# Mutations at the interface between an antibody Fv and a C_GCAxxG_C_C family protein

The site on this *Anaerosporomusa subterranea* protein posed a mixed chemical problem. Its helices and loops placed acidic and basic side chains among hydrophobic ones, so an antibody had to cover nonpolar surface while finding partners for the charges it buried.

Target sequence: MERKDMATEVFGRGLTCSQAVAVAFAEHYGIDPDTILKLSRGFGGGMGGMGGQCGAVSGAYMVIGMGYDPTDPVAKGKVYEKVQEFTRKFRERHSELNCNVLLGCDISSAEGKALMKEKNLRETHCACFVKDSVDIAEEVLGLRS

Starting Fv: VH: EVQLVQSGAEVKKPGESLKISCKGSGYDFTDGWIHWVRQAPGQRLEWMGSIGPYNGKKAYNQKFKDRFVFSLDTSVSTAYLQISSLKAEDTAVYYCARSRLFAMDYWGQGTTVTVSS VL: DIQMTQSPSSVSASVGDRVTITCSASQGGLFGVNWYQQKPGKAPKLLIYHTTRLQSGVPSRFSGSGSGTDFTLTISSLQPEDFATYYCQYSLSLPRTFGGGTKLEIK

A model of the two together, with the target as the first chain:
Amino acid sequence: MERKDMATEVFGRGLTCSQAVAVAFAEHYGIDPDTILKLSRGFGGGMGGMGGQCGAVSGAYMVIGMGYDPTDPVAKGKVYEKVQEFTRKFRERHSELNCNVLLGCDISSAEGKALMKEKNLRETHCACFVKDSVDIAEEVLGLRS
Amino acid sequence: EVQLVQSGAEVKKPGESLKISCKGSGYDFTDGWIHWVRQAPGQRLEWMGSIGPYNGKKAYNQKFKDRFVFSLDTSVSTAYLQISSLKAEDTAVYYCARSRLFAMDYWGQGTTVTVSS
Amino acid sequence: DIQMTQSPSSVSASVGDRVTITCSASQGGLFGVNWYQQKPGKAPKLLIYHTTRLQSGVPSRFSGSGSGTDFTLTISSLQPEDFATYYCQYSLSLPRTFGGGTKLEIK
Repeated sequence: MERKDMATEVFGRGLTCSQAVAVAFAEHYGIDPDTILKLSRGFGGGMGGMGGQCGAVSGAYMVIGMGYDPTDPVAKGKVYEKVQEFTRKFRERHSELNCNVLLGCDISSAEGKALMKEKNLRETHCACFVKDSVDIAEEVLGLRS
Repeated sequence: EVQLVQSGAEVKKPGESLKISCKGSGYDFTDGWIHWVRQAPGQRLEWMGSIGPYNGKKAYNQKFKDRFVFSLDTSVSTAYLQISSLKAEDTAVYYCARSRLFAMDYWGQGTTVTVSS
Repeated sequence: DIQMTQSPSSVSASVGDRVTITCSASQGGLFGVNWYQQKPGKAPKLLIYHTTRLQSGVPSRFSGSGSGTDFTLTISSLQPEDFATYYCQYSLSLPRTFGGGTKLEIK
């Protein structure tokens, strides 16, 4: 099983895209997975269900930070560089970062929620963003095996 | 192929020390935690703790926080278990296992330790 | 700490039988349990991970199920090589506690 497939499994169990991406790296960095799940949950649904930045992208940003010293000023610059590299690669694949734009509907609205169910956008789109975010994060962090 | 190869059987007297090695091959040693598992004769598997080759973080089962020390040398892809002040009750088979994606998917062959006077 | 209760402690069955082994965790977790097979004198071998997923090379007669705190390993048609002790293990957080084991004997 690859890390991206485990993240898709987490997402398929009903957890948020941000939780799925972030928890997939918790073991590698030695971080309590329950803590990661708590910290990442609010970024689901484009931040609290508001349809903003894709939770898979936000989850990947959390992952990028996990491997660096939290108080070293030099590490801040390295984290930002990796975030920018991740973001460029994600845009190459999907063009956008915004959940509503990626899905083509306002996911906070009744109409958008109905459309998501009707077209199964969670499985046909969001699962792909989760899988790709893990894949790109592994590439950016040099975790390919 | 992924392999974990452990050092050979040991026969020791109470009060002595030993160090078990666990050499990994066939994978990126820095991606996967090494767990130590004890099995006394006729007993269940007992999780002792783990060490993360990426950053050297350690976690111990409370029962094994004393006398048991995990270490690793990533330059030779090897994890170590050191046991000091050996007791007869330390007689067991000691396994190392790789944990990746929250599962211990590959195991060493085990190291039999006998502690007797 | 996580406690794992596994039952039965032993079972005797015939080739071709369906065998079910259960495991109860003191608290739930995202991935539930992993299942391992251990033959006498050998290291444990991963069978099932994340409650339901079959490890590569494991025969399809093995399956896992469960949710919350209650989990089951099933062997749908017992084979002679399935004689072993089976362990469940908590999979998400530390400690990665093992169940007490179930010894499966072939009649």

All structures and changes in binding described here came from computation, not from experiment. Each candidate was made from the working design, the best so far, and compared with it. Numbering is sequential along each chain. Antibody residues are labelled VH or VL, and unlabelled residues belong to the target.

## VH Tyr54→Thr / VL Phe31→Asp / VL His50→Asn

VH Tyr54 lay against His28 and Tyr29 and hydrogen-bonded to the Gly67 backbone. VL Phe31 covered Met6, Glu9 and Val10, while VL His50 touched Met1 and Met6 and bonded to Glu9 and Arg13.

For target binding, the combination was predicted to be severely detrimental. No reliable complex emerged. Removing three rings and placing a carboxylate near Glu9 may both have contributed.

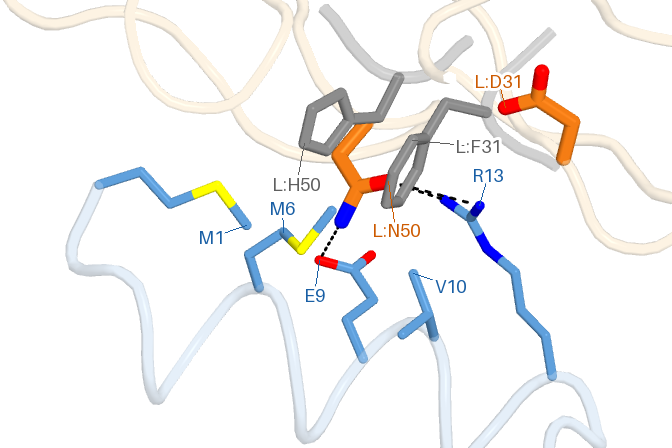
VL His50→Asn and VL Phe31→Asp near Met6, Glu9 and Arg13, with old side chains gray, new ones orange and target residues blue. Dashes in these pictures mark polar contacts in a single prediction; some don't hold up in repeat predictions, and the text doesn't count them.

## VH Ser99→Ile / VH Leu101→Ile

In CDR-H3, VH Ser99 hydrogen-bonded to Glu27. VH Leu101 nestled against Met1, Glu2, Arg3 and Met6, its backbone also bonding to Glu27.

The modelled interface was far worse than the working design's, and its geometry was uncertain. Isoleucine lacks serine's hydroxyl, and two β-branched residues may have crowded the loop.

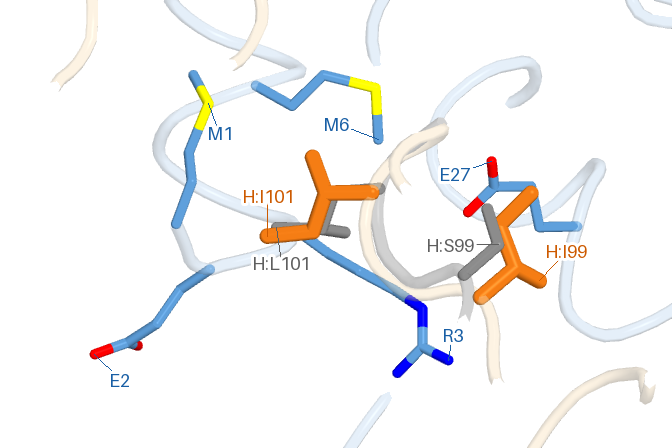
VH Leu101→Ile and VH Ser99→Ile near Arg3, Met6 and Glu27.

## VH Asp31→His / VL Arg96→Lys

VH Asp31 in CDR-H1 formed a salt bridge with Arg3 and a hydrogen bond with His28. VL Arg96 in CDR-L3 paired with Glu27.

The prediction was reduced binding. VH His31 rested on Leu143 instead, and VL Lys96 found no lasting partner despite its charge. Losing both salt bridges was the likely cost.

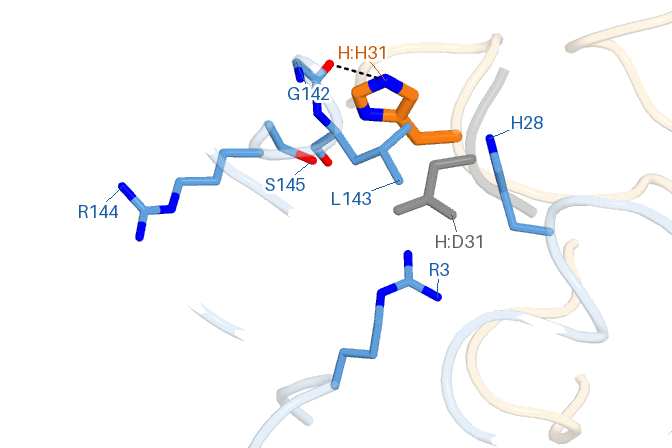
VH Asp31→His near Arg3, His28 and Leu143.

## VH Asn55→Gly / VH Ser99→Ile / VH Leu101→Phe

VH Asn55 in CDR-H2 bonded to the Tyr29 backbone, while VH Ser99 and VH Leu101 both held Glu27.

The effect on binding was computed to be strongly detrimental, with no dependable placement of the Fv. Its recurrence in such a result cast suspicion on VH Ser99→Ile, although that mutation was not tested alone.

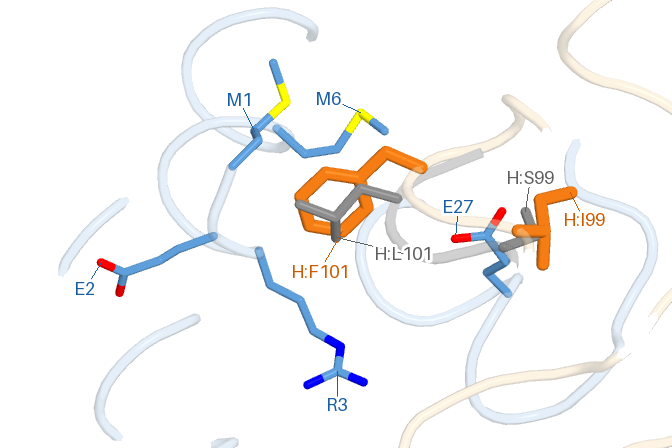
VH Leu101→Phe and VH Ser99→Ile near Met1, Met6 and Glu27.

## VH Arg100→Tyr / VL Leu92→Phe

VH Arg100 sat close to the like-charged Arg3, and VL Leu92 touched Pro33.

The predicted interface surpassed the working design's, and both mutations were carried forward. VH Tyr100 only grazed Met1, Arg3 and Glu27, whereas VL Phe92 spread across Pro33, Asp34 and Leu37. Relief of repulsion and broader packing were both plausible causes.

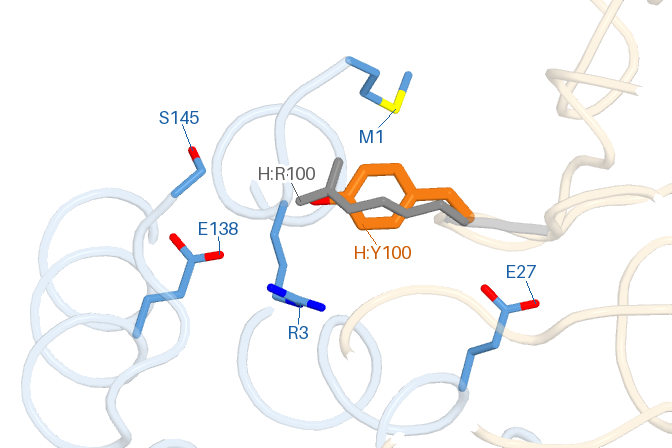
VH Arg100→Tyr near Met1, Arg3 and Glu27.

## VH Asp31→Glu / VL Phe31→Leu

VH Asp31 engaged Arg3 and His28 but now also lay near the acidic Glu138. VL Phe31 covered Met6 and Val10.

Binding was predicted to change little, and neither mutation was kept. VH Glu31 preserved the salt bridge and hydrogen bond, while VL Leu31 made only glancing contacts. The VH site apparently accepted either acid.

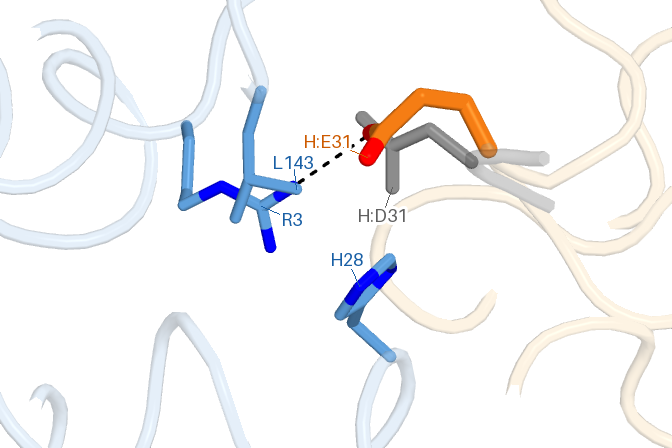
VH Asp31→Glu near Arg3 and His28.

## VH Gly52→Ala / VL Phe31→Leu / VL Arg53→Asn

VH Gly52 had no stable contact, and VL Phe31 lay on Met6 and Val10. VL Arg53 in CDR-L2 touched Met1 and formed a salt bridge with Glu9.

For binding, the set was predicted to be beneficial, and it became the working design. VH Ala52 brushed Gly30, VL Leu31 met Val10, and VL Asn53 hydrogen-bonded to Glu9. A neutral partner seemed sufficient there, but the contacts did not clearly explain the gain.

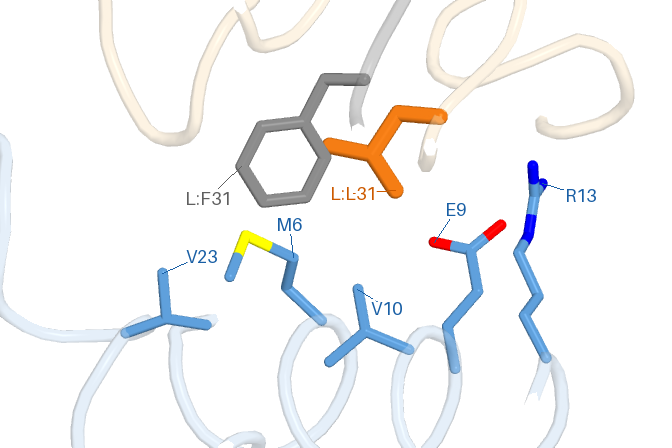
VL Phe31→Leu near Met6, Glu9 and Val10.

## VH Asp28→Ser / VH Thr30→Asn / VL His50→Val

VH Asp28 and VH Thr30 skimmed the target's His28. VL His50 touched Met6 and hydrogen-bonded to Glu9 and the Arg13 backbone.

The computed interface fell below the working design's. VH Ser28 lost contact, VH Asn30 remained marginal, and VL Val50 merely leaned on Glu9. The missing hydrogen bonds probably mattered, as may the accompanying loss of the bridge from VH Asp31 to Arg3.

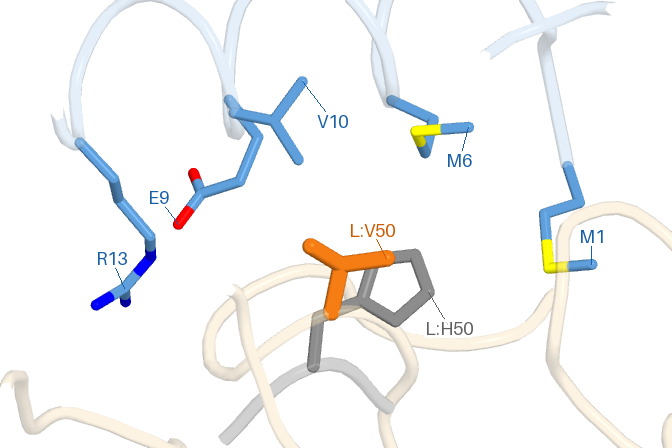
VL His50→Val near Met6, Glu9 and Arg13.

## VH Lys57→Asn / VH Leu101→Glu / VL His50→Gln

VH Lys57 grazed Gly30 and Asp32, VH Leu101 occupied the patch around Met1 and Met6, and VL His50 bonded to Glu9 and Arg13.

The prediction was sharply reduced binding. VH Asn57 bonded to the Gly30 backbone, VH Glu101 paired with Arg3, and VL Gln50 held Arg13 but released Glu9. The new bonds perhaps could not repay the burial of a carboxylate between methionines and near Glu27.

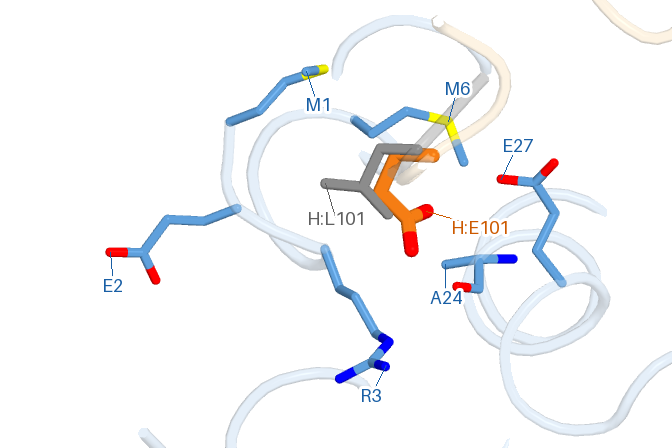
VH Leu101→Glu near Arg3, Met6 and Glu27.

## VH Trp33→Ala / VH Tyr54→Phe / VL Gly29→Asn

VH Trp33 covered Glu27 and Gly30 and bonded to the Glu27 backbone. VH Tyr54 lay on His28 and Tyr29, while VL Gly29 had no persistent contact.

The modelled effect on binding was beneficial, and all three were retained. VH Ala33 still touched Glu27, VH Phe54 added packing on Gly67, and VL Asn29 stayed clear. Both the indole and the hydroxyl appeared dispensable, though the source of the gain was unresolved.

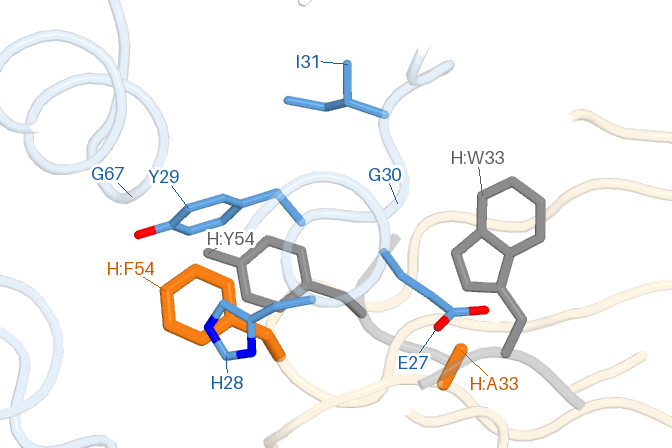
VH Tyr54→Phe and VH Trp33→Ala near Glu27, His28, Tyr29 and Gly67.

## VH Pro53→Thr / VL Thr52→Ser / VL Pro95→Ile

Neither VH Pro53 nor VL Pro95 contacted the target consistently, and VL Thr52 only brushed Arg13.

The predicted interface improved on the working design's, so this candidate replaced it. None of the new residues engaged the target, but VH Phe102 gained Ala26, VL Leu30 packed on Arg13, and VL Leu31 reached Met6. Replacing the prolines may have let the loops settle differently.

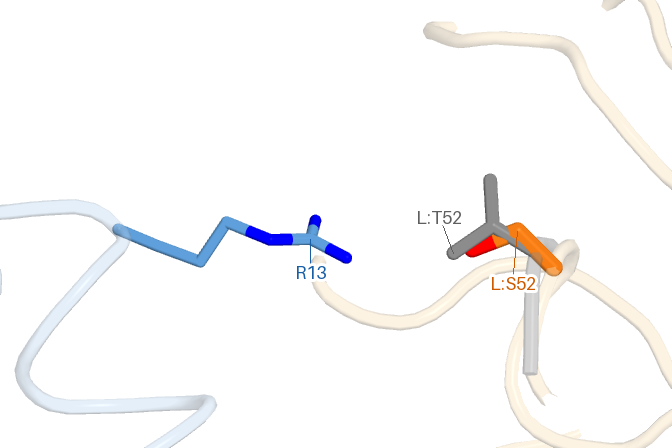
VL Thr52→Ser near Arg13.

## VH Asp31→Lys / VL Leu94→Asn / VL Arg96→Tyr

VH Asp31 and VL Arg96 formed the salt bridges to Arg3 and Glu27, and VL Leu94 rested on Ile31 and Asp32.

Binding was predicted to weaken. VH Lys31 turned to the backbone of Leu143 and Arg144, VL Asn94 bonded to the Ile31 backbone, and VL Tyr96 scarcely reached Glu27. Backbone hydrogen bonds seemed poor substitutes for the two ion pairs.

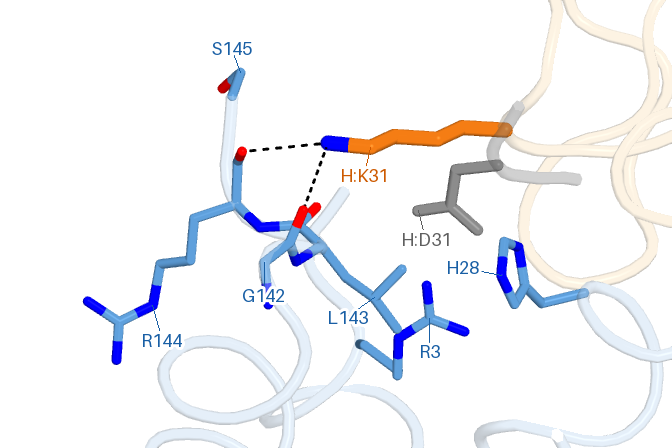
VH Asp31→Lys near Arg3, Leu143 and Arg144.

## VH Gly32→Asn / VH Asn55→Ile / VH Phe102→Leu

VH Gly32 skimmed Glu27 and His28, and VH Asn55 bonded to the Tyr29 backbone. VH Phe102 sat among Met6, Ala26, Glu27 and Pro33.

For binding, these mutations were computed to be detrimental. VH Asn32 remained peripheral, VH Ile55 traded a hydrogen bond for packing on Tyr29, and VH Leu102 no longer reached Ala26. The lost bond and the less completely filled hollow were both possible causes.

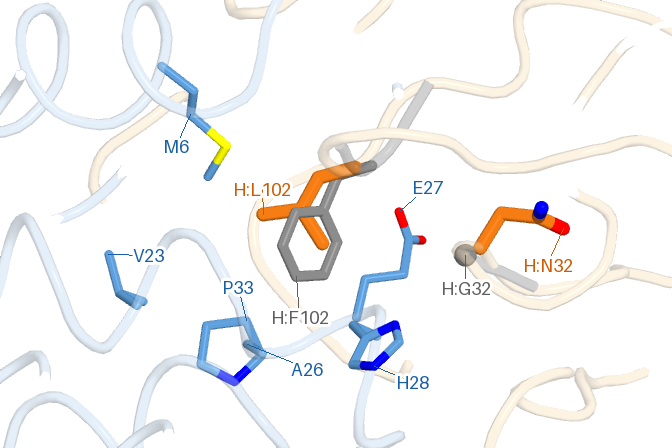
VH Phe102→Leu and VH Gly32→Asn near Met6, Ala26, Glu27 and Pro33.

## VH Ala33→Lys / VH Leu101→Met

VH Ala33 was by now only marginally in contact with Glu27, while VH Leu101 packed against Met1, Glu2, Arg3 and Met6.

The modelled interface roughly equalled that of the working design, which was left unchanged. VH Lys33 added a salt bridge to Glu27, and VH Met101 reproduced most of leucine's contacts. Already paired with VL Arg96, Glu27 may have had little to gain from another cation.

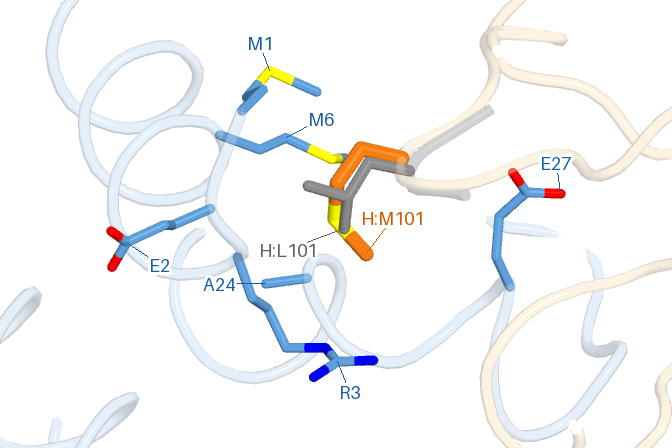
VH Leu101→Met near Met1, Arg3 and Met6.

## VH Leu101→Phe / VL Arg96→Phe

Both residues held Glu27, VH Leu101 through its backbone and VL Arg96 through its charge.

The prediction was diminished binding. VH Phe101 shifted from the first three target residues toward Val10, Val23 and Ala24, and VL Phe96 hardly touched Glu27. A new hydrogen bond from VH His35 to Glu27 apparently did not offset the lost salt bridge or the rearranged packing.

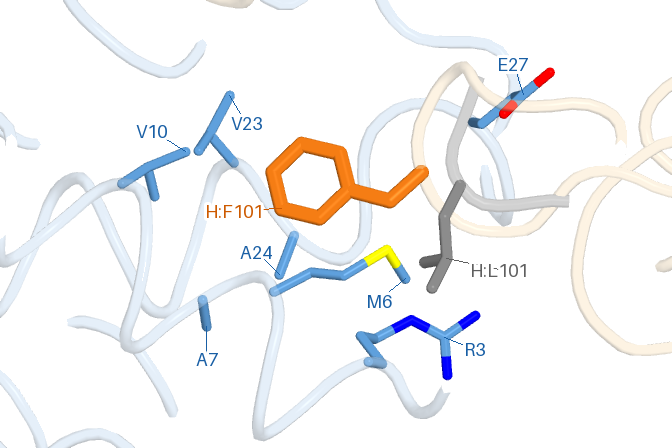
VH Leu101→Phe near Met6, Val10, Val23 and Ala24.

## VH Asn55→Leu / VH Tyr100→Leu / VL Leu31→Lys

VH Asn55 bonded to the Tyr29 backbone, VH Tyr100 lay on Met1, and VL Leu31 covered Met6 and Glu9.

The predicted effect on binding was detrimental. Both new leucines made only faint contacts. VL Lys31 paired with Glu9 but approached the positive Arg13, and VL His50 lost its hold on Met6 and Glu9. The new bridge probably cost more than it supplied.

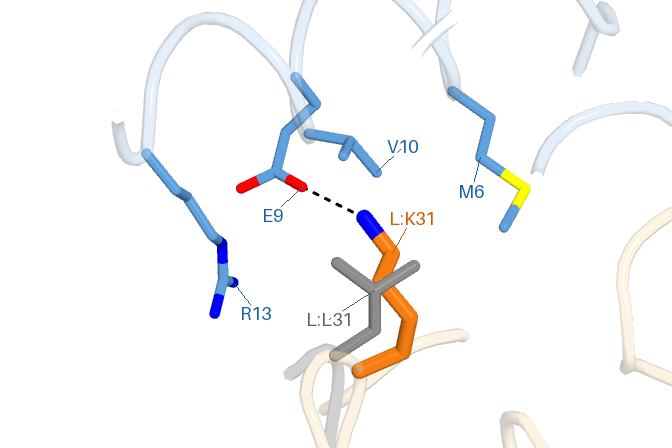
VL Leu31→Lys near Met6, Glu9 and Arg13.

## The final design

The best design was the one completed by VH Pro53→Thr / VL Thr52→Ser / VL Pro95→Ile, which also carried the three sets retained earlier. Its complex was modelled with confidence, and its predicted binding was far better than that of the starting Fv.

Final Fv: VH: EVQLVQSGAEVKKPGESLKISCKGSGYDFTDGAIHWVRQAPGQRLEWMGSIATFNGKKAYNQKFKDRFVFSLDTSVSTAYLQISSLKAEDTAVYYCARSYLFAMDYWGQGTTVTVSS VL: DIQMTQSPSSVSASVGDRVTITCSASQGNLLGVNWYQQKPGKAPKLLIYHTSNLQSGVPSRFSGSGSGTDFTLTISSLQPEDFATYYCQYSFSLIRTFGGGTKLEIK

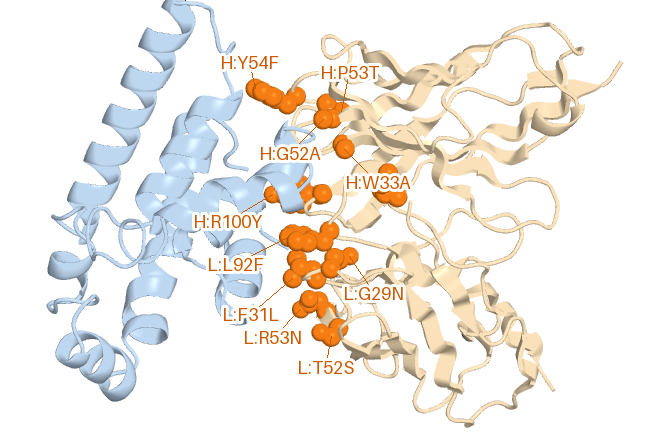
The whole final complex, with the target pale blue, the Fv pale orange and side chains differing from the start as orange spheres.

## What the predictions favored

Because mutations came in groups, preferences at single positions remained inferences. The interface centered on Glu27, held by the VH Ser99 hydroxyl, the VL Arg96 guanidinium and the backbone of VH Leu101 and VH Phe102. Elsewhere the predictions favored an acid at VH 31 for Arg3, asparagine at VH 55 for the Tyr29 backbone, and histidine at VL 50 for Glu9.

Around these polar anchors, they favored leucine or methionine at VH 101 and leucine at VL 30 and VL 31, against the N-terminal region. Aromatic rings suited VH 54, beside His28 and Tyr29, and VH 102 and VL 92, over Met6 and Pro33. Tyrosine at VH 100 avoided placing a cation beside Arg3.

The predictions argued against isoleucine at VH 99, replacement of VL Arg96, loss of the acid at VH 31, and charged residues at VH 101 or VL 31. No candidate that added a salt bridge improved predicted binding, whereas one that gave up the bridge to Glu9 did.